The binder covered a largely helical surface of a nucleoside 2-deoxyribosyltransferase domain-containing protein from Actinomycetes. Aliphatic side chains and tyrosines formed the middle of this surface, bordered by acidic residues and by loops carrying a histidine and an arginine.

Target sequence: MRYVEAPEEHDGHGGLCVFLAGGISDCPDWQKIATAALDDLDITVFNPRRNNFPLHDPNAEAAQVGWEYRHLRRANLVMFWFPDSPTNHQPIALYELGTLVGQGSASFIVGTDPGYVRRTNAVTQLSLACPDLHVHTTLEDTIEACRTAVRASR

Starting design, a 66-residue minibinder: SARRERLNRRMRLYARNLEEDLEQGKVPDFFYRAFIKALEDEDLDEETRELVERLKREYEELARRQ

Predicted starting complex, target first:
């Protein structure tokens, strides 16, 4: 596995690219679990979650948003996980999911924690837009679906 | 809070991308409604709240044409 973490730019090398999309602020570090569980695959993982975001740099947020925009669109497969969070309703992750559904060009996997506050709305929206899509309910099943999709694309 | 400030800055940066997607008709209105509703539950500053209201109007207009 090749690992690309924001703000590092993908150099265009490596196999199939997987983007880890979902809640970061006030969320468990599910991206770390997913990265470890994909480590044996010949893929590139894009992780937008980074330690020590430079809050005092006025340009850092624009750079982060630009990085997310580019790598989301470079990805061949996007793994969405919506963790349970006491404070984060994850609106940016919902936006990203809606963008991919509307574009129809990228493959994606979706899982939601049963406790995610917007789960019912997200699942309902997906059942209307993507009736054949299965929404997973654990991170482990979501990762396994991602692994299956990677194996099927070879 | 730091999370609130970051969310408000991020939303304003995403506004251009969202408007482009709406102009191209690439996004199902149900997903934008879910996004707007989730965002309304956040503690928004005045500038970001005005942006959200503009996006809601754009969604409503798109939904009427379809």
């Amino acid at each position: 596995m090749r690992y690309v973490e924001a703000p590092e730019e993908h150099d265009g090398h490596g196999g199939l690219c997987v983007f880890l999309a979902g809640g970061i602020s006030d969320c468990p570090d599910w991206q770390k679990i997913a990265t470890a569980a994909l480590d044996d695959l010949d893929i590139t993982v894009f992780n937008p979650r980074r330690n020590n975001f430079p809050l005092h740099d006025p340009n850092a947020e624009a750079a982060q948003v630009g990085w997310e925009y580019r790598h989301l669109r470079r990805a061949n497969l996007v793994m969405f996980w919506f963790p349970d969070s006491p404070t984060n309703h994850q609106p940016i992750a919902l936006y990203e999911l809606g963008t991919l559904v509307g574009q129809g060009s990228a493959s994606f996997i979706v899982g939601t924690d049963p406790g995610y506050v917007r789960r019912t709305n997200a699942v309902t929206q997906l059942s209307l837009a993507c009736p054949d899509l299965h929404v997973h309910t654990t991170l482990e099943d979501t990762i396994e679906a991602c692994r299956t999709a990677v194996r099927a694309s070879r | 809070s730091a999370r609130r400030e970051r969310l408000n800055r991020r939303m304003r940066l995403y506004a251009r991308n969202l408007e482009e997607d709406l102009e191209q008709g690439k996004v199902p209105d149900f997903f934008y409604r879910a996004f707007i509703k989730a965002l309304e539950d956040e503690d928004l500053d005045e500038e970001t709240r005005e942006l959200v209201e503009r996006l809601k109007r754009e969604y409503e207009e798109l939904a009427r044409r379809q």

All structures and binding effects described here were computed, and none was measured. Each variant carried substitutions in the binder and was compared with the baseline, the best design up to that point.

## Variant 1

The Glu20His, Asp21Glu, Leu39Ile and Glu42Ala combination was predicted to be detrimental. In the starting design, Asp21 hydrogen-bonded to target Tyr95, Glu42 bonded to the backbone of target His89, and Leu39 rested on target Pro91. Alanine cannot supply a side-chain hydrogen bond, but the variant had no reliable placement and the cause was not isolated.

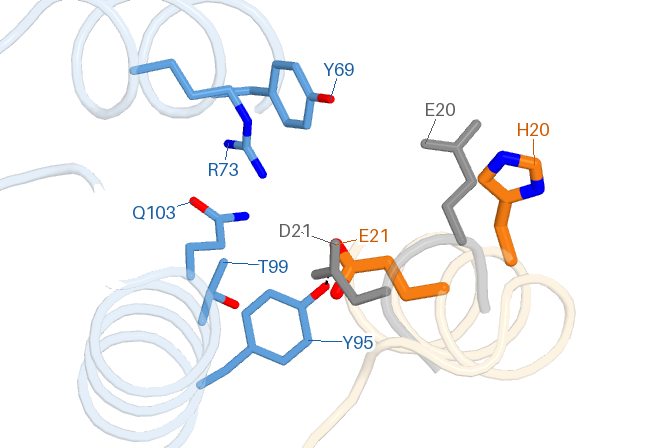
Asp21Glu and Glu20His near target Tyr69 and Tyr95, with old side chains gray, new ones orange and target residues blue. Here and below, any dashes link polar atoms that lie close in one sampled model; a bond that most other predictions lack is treated as absent in the text.

## Variant 2

In the Asn17Ile, Leu18Phe, Ala34Phe and Asp41Glu variant, predicted recognition of the target was better. On helix 2, Ala34 had scarcely reached the surface, whereas Phe34 lay against target Leu94, Leu97, Ala122 and Gln125. Filling this mostly nonpolar patch plausibly helped, although the substitutions were not separated here.

Ile17 retained contact with target Tyr69, Glu41 kept the salt bridge to target Arg118, and Phe18 only grazed target Tyr95. Elsewhere, binder Phe31 gained target Thr99, while binder Tyr14 lost its hydrogen bond to target Glu96. All four substitutions entered the baseline.

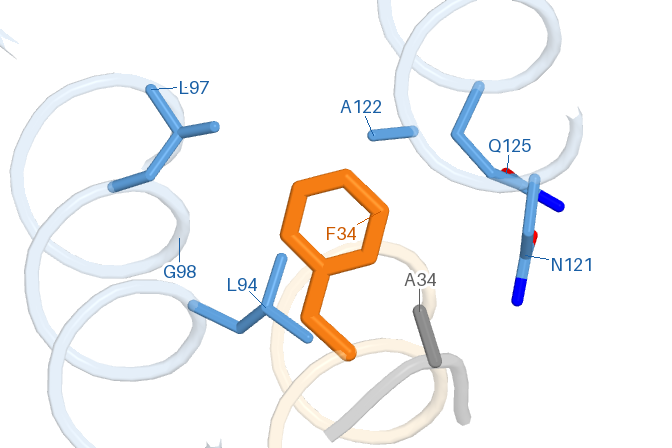
Ala34Phe among target Leu94, Leu97, Ala122 and Gln125.

## Variant 3

The computed outcome of Tyr14Arg for target engagement was a large loss. This helix 1 tyrosine had packed against target Val65, Ile92 and Tyr95 while hydrogen-bonding to target Glu68. Arginine gave no dependable pose, suggesting that a complementary charge could not replace the ring's packing.

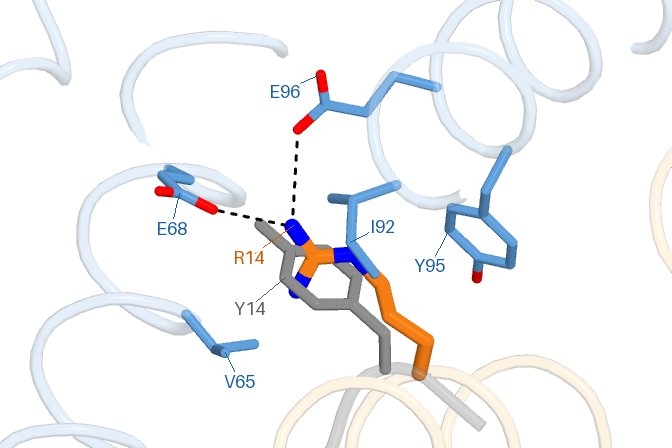
Tyr14Arg beside target Val65, Glu68, Ile92 and Tyr95.

## Variant 4

Introducing Arg6Phe, Tyr14Phe, Phe30Leu and Phe34Tyr produced a steep decline in predicted binding. These substitutions removed the charge paired with target Glu61 and the hydroxyl bonded to target Glu68, and altered two rings seated on largely nonpolar surface. Any of these could explain the uncertain docking.

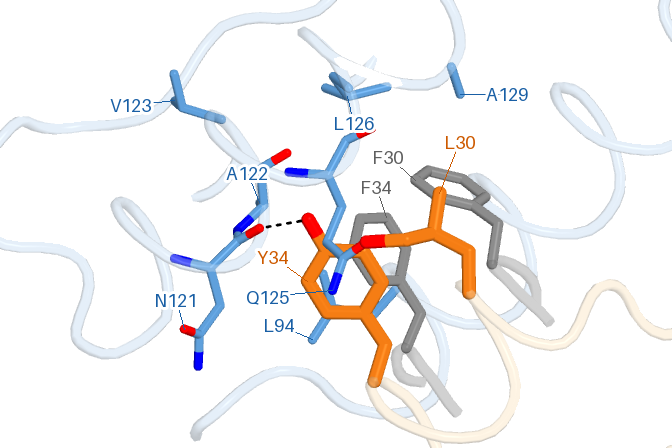
Phe34Tyr and Phe30Leu near target Leu94, Gln125 and Leu126.

## Variant 5

Leu39Ala was predicted to be strongly detrimental. Leu39 on helix 2 had leaned on target Pro91, and shortening it left the binder without a settled position. Lost hydrophobic bulk may have mattered, but that contact hardly explained so large an effect.

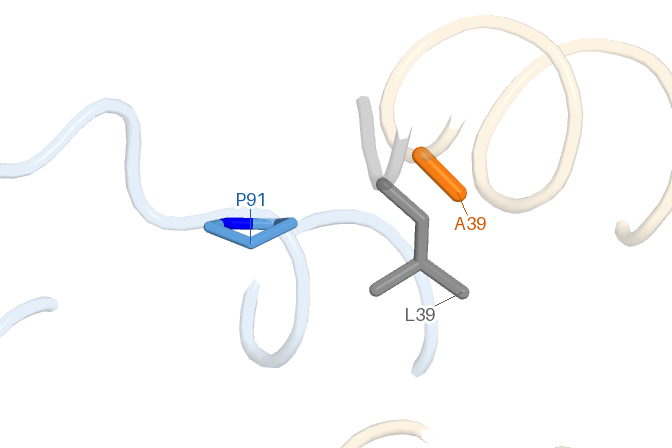
Leu39Ala next to target Pro91.

## Variant 6

With Ile17Val, Phe30Tyr, Phe34Tyr and Glu41Asp, modelled recognition was much poorer. Phe30 had covered target Gly98, Val101, Gln125, Leu126 and Ala129, adjoining the patch under Phe34. Added hydroxyls may have been costly to bury there, though the complex was unreliable and two other contact residues were also shortened.

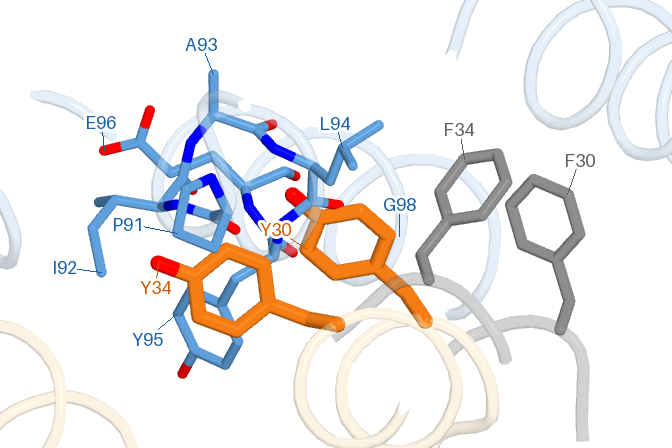
Phe30Tyr and Phe34Tyr laid onto the baseline pose, with target Leu94, Tyr95 and Gly98.

## Variant 7

For Arg9His, Tyr14His, Phe18Val and Glu41Tyr, the expected outcome was a large loss of engagement. Arg9 and Phe18 had been marginal contacts. Losing the Tyr14 packing or the Glu41 salt bridge to target Arg118 therefore seemed the likelier cause, but no trustworthy pose emerged.

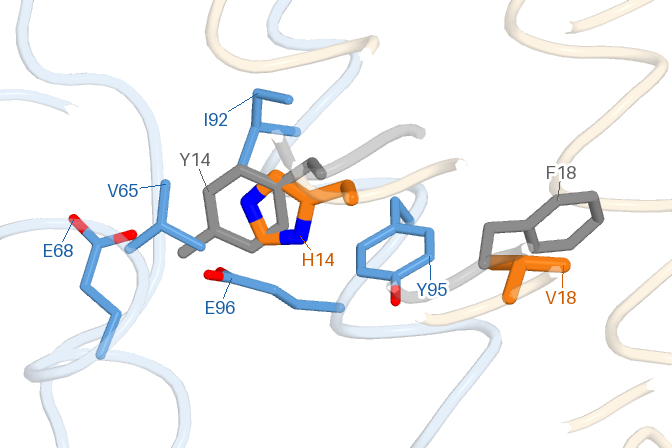
Tyr14His and Phe18Val near target Val65, Glu68 and Tyr95.

## Variant 8

Introducing Arg9His, Phe30Met, Arg33Tyr and Glu41Pro sharply reduced predicted binding. Methionine replaced a broadly packed ring, while proline removed the charge facing target Arg118 and may have distorted helix 2. The new contacts could not be assigned.

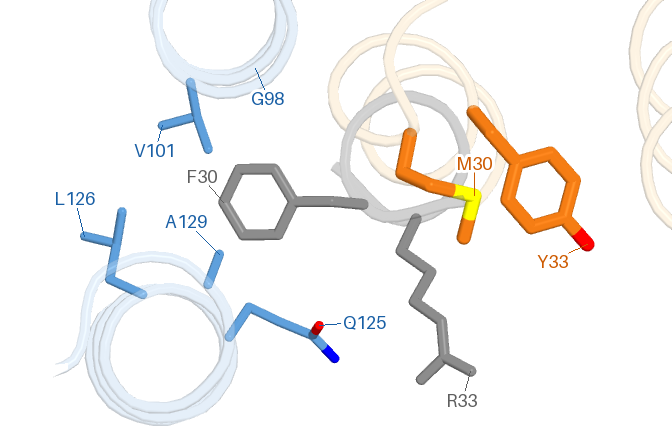
Phe30Met and Arg33Tyr laid onto the baseline pose, with target Val101, Gln125 and Ala129.

## Variant 9

The computed effect of Glu41Asp was detrimental. Glu41 had both packed against and paired with target Arg118, and the shorter acid left the placement uncertain. Because aspartate had formed that salt bridge in the starting design, reach alone did not explain the result.

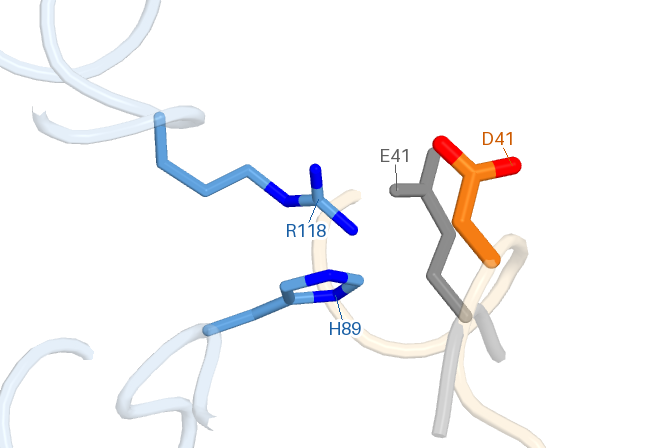
Glu41Asp beside target His89 and Arg118.

## Variant 10

In the Arg33Leu variant, predicted recognition was poorer. Arg33 had only brushed target Gln125, and leucine was similarly peripheral. Binder Phe30 lost target Leu126, while binder Arg6 and Met11 gained target Leu55 and Ile92, respectively. These mixed shifts offered no clear explanation.

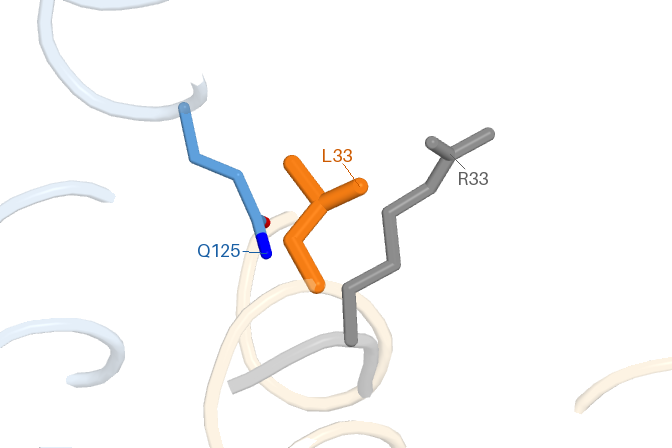
Arg33Leu next to target Gln125.

## Variant 11

The modelled outcome of Glu42Tyr was a large loss of engagement. From the loop after helix 2, Glu42 had hydrogen-bonded to target His89 and nestled against it and target Pro91. Tyrosine yielded no credible pose, perhaps because a bulky, neutral ring fitted this edge poorly.

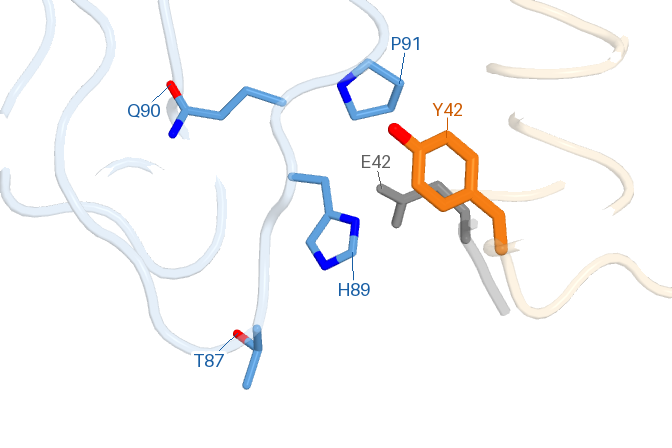
Glu42Tyr beside target His89 and Pro91.

## Variant 12

Introducing Arg16Lys, Phe18Leu, Phe31Leu and Glu41Ser brought a decline in expected binding. Binder positions 16 and 18 made little or no contact either way, and Leu31 retained the phenylalanine's partners, target Tyr95, Gly98 and Thr99. Ser41 offered target Arg118 a hydrogen bond in place of packing and a salt bridge. That exchange, or leucine's smaller surface at position 31, may have been responsible.

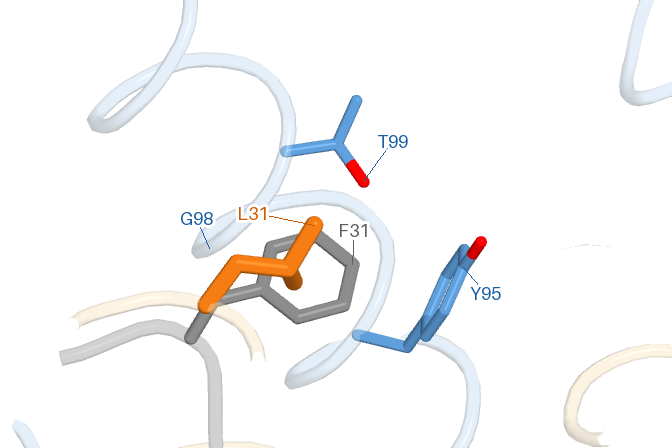
Phe31Leu against target Tyr95, Gly98 and Thr99.

## Variant 13

Glu42Val was computed to be highly detrimental. Valine's side chain could not hydrogen-bond to target His89, and the binder's position became doubtful. Since both a small and a large replacement fared badly, the carboxylate itself probably mattered.

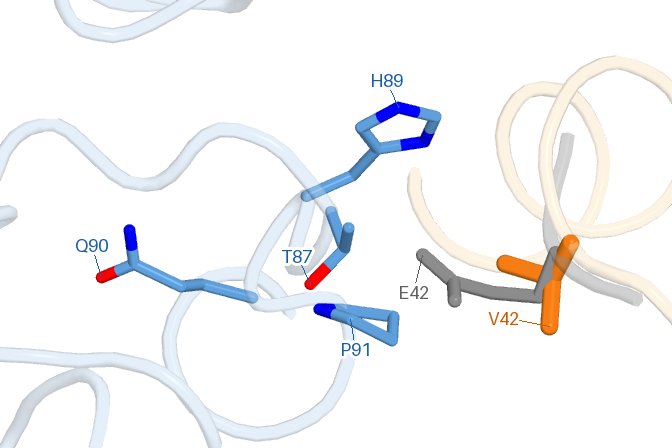
Glu42Val laid onto the baseline pose, with target His89 and Pro91.

## Variant 14

With Phe34Arg, predicted recognition was far poorer. A flexible, charged side chain replaced the ring that had covered target Leu94, Leu97 and Ala122. No convincing complex resulted, consistent with the cost of burying charge on nonpolar surface.

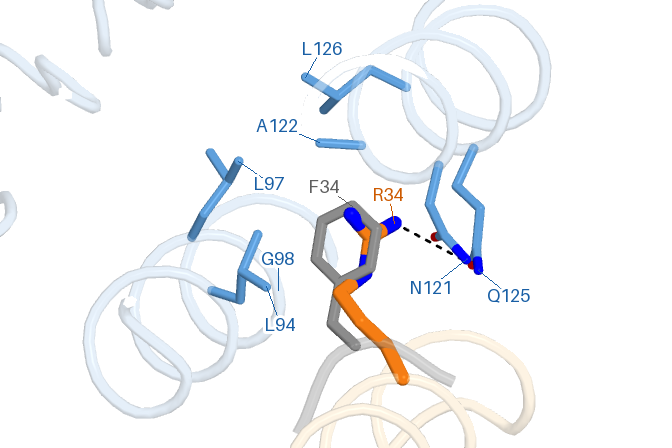
Phe34Arg among target Leu94, Leu97, Ala122 and Gln125.

## Variant 15

The computed outcome of Arg10Lys, Asp21Leu, Arg33Gln and Glu42Lys was a large loss of engagement. Arg10 had bridged target Glu61 and Glu68, an arrangement better suited to its broad guanidinium than to lysine's single amine. Lys42 also reversed the charge beside target His89. Either could have contributed, and the pose remained unresolved.

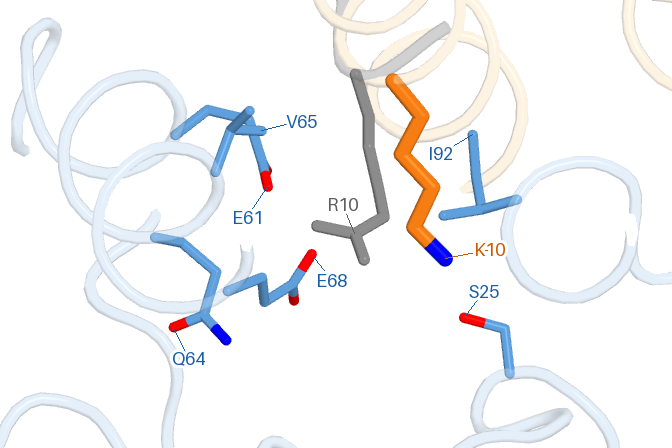
Arg10Lys laid onto the baseline pose, with target Glu61 and Glu68.

## Variant 16

Introducing Phe18Val and Pro28Thr improved predicted binding. Val18 on helix 1 packed against target Tyr95, and Thr28 in the loop between the helices met target Gly102, where their predecessors had made only glancing contact. A closer fit at either site may have outweighed the loss of packing between binder Phe30 and target Leu126, and between binder Leu39 and target Pro91. Both substitutions entered the baseline.

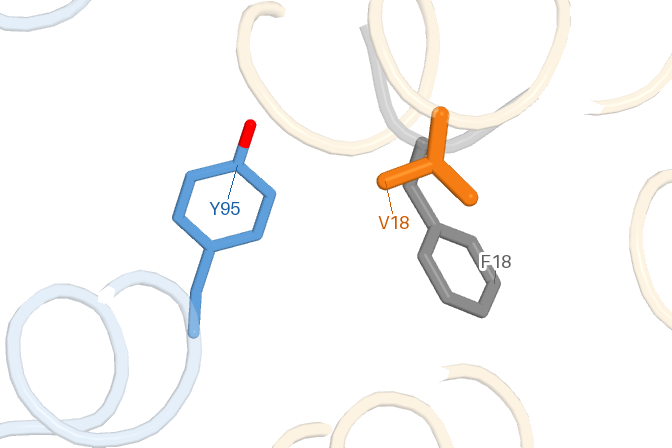
Phe18Val next to target Tyr95.

## Variant 17

The Arg6Ala, Arg9Phe, Arg10Tyr and Phe31Tyr combination was predicted to be severely detrimental. It stripped helix 1 of the arginines paired with target Glu61 and Glu68 and added a hydroxyl near target Gly98. Lost charge complementarity was a plausible cause, although the variant could not be placed reliably.

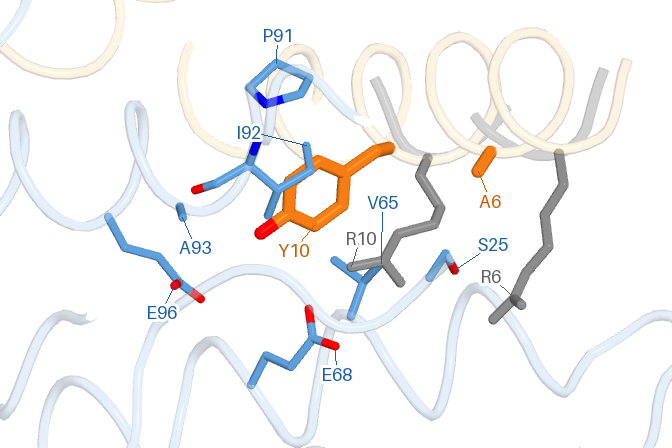
Arg10Tyr and Arg6Ala laid onto the baseline pose, with target Val65, Glu68 and Ile92.

## Variant 18

In the Arg6Phe variant, modelled recognition was much poorer. Arg6 had lain against target Phe53 while forming a salt bridge with target Glu61. Phenylalanine could in principle supply packing but not charge, so the poorly defined complex suggested that the ion pair mattered.

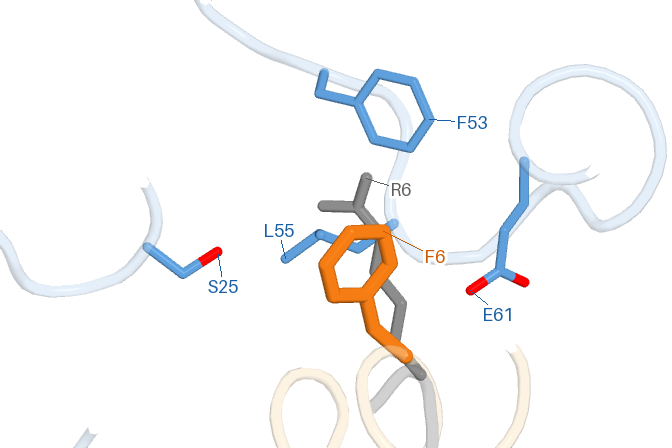
Arg6Phe beside target Phe53 and Glu61.

## Variant 19

The predicted outcome of Met11Leu for engagement was a large improvement. Met11 on helix 1 had only skimmed target Pro91 and Ile92, whereas leucine settled against that proline. Binder Arg3 also gained packing with target Asp26. The branched, less flexible side chain may have seated the helix better, though these modest changes only partly explained the gain. The substitution was kept.

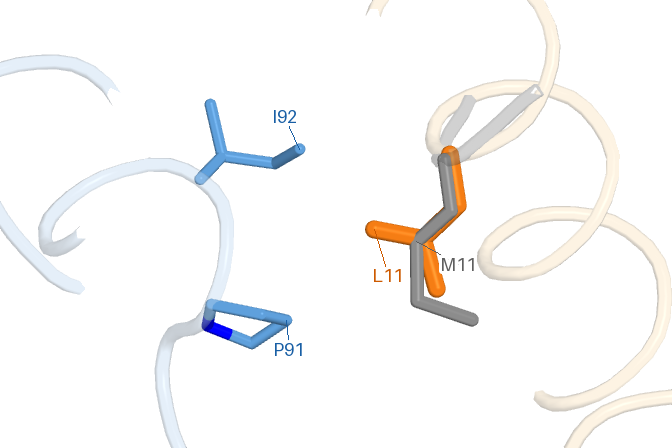
Met11Leu beside target Pro91 and Ile92.

## Final design and target preferences

Variant 19 was the best design overall and was predicted to bind far better than the start. It carried Met11Leu, Asn17Ile, Leu18Val, Pro28Thr, Ala34Phe and Asp41Glu.

Final sequence: SARRERLNRRLRLYARIVEEDLEQGKVTDFFYRFFIKALEEEDLDEETRELVERLKREYEELARRQ

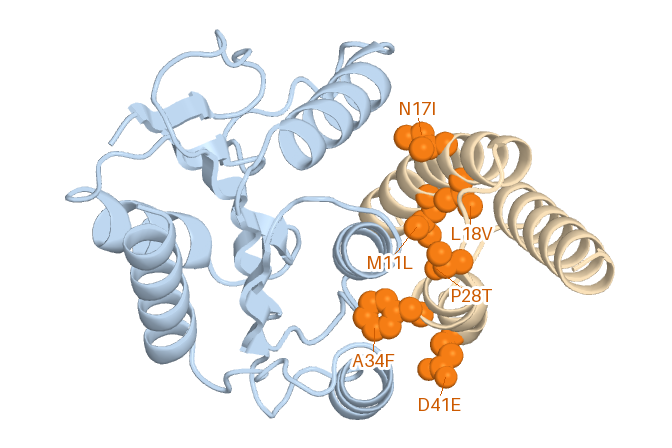
The final complex, with the target pale blue, the binder pale orange and side chains differing from the start as orange spheres.

The predictions favored a hydrophobic center with matched charges at its borders. On binder helix 1, this meant arginines at 3, 6 and 10 facing target Asp26, Glu61 and Glu68, leucine at 11 against target Pro91, and tyrosine at 14 for both packing and hydrogen bonding. On helix 2, phenylalanines at 30, 31 and 34 covered the nonpolar surface. Binder Ile17, Val18 and Thr28 also made contact, but their benefits were never isolated.

At the other border, the predictions favored glutamates at binder positions 41 and 42. In the final complex, Glu41 packed against target Arg118, while Glu42 held the salt bridge to it and hydrogen-bonded to target His89. Single substitutions argued against removing the charge at binder positions 6 or 42, placing arginine at 14 or 34, shortening Leu39 or Glu41, and putting leucine at 33.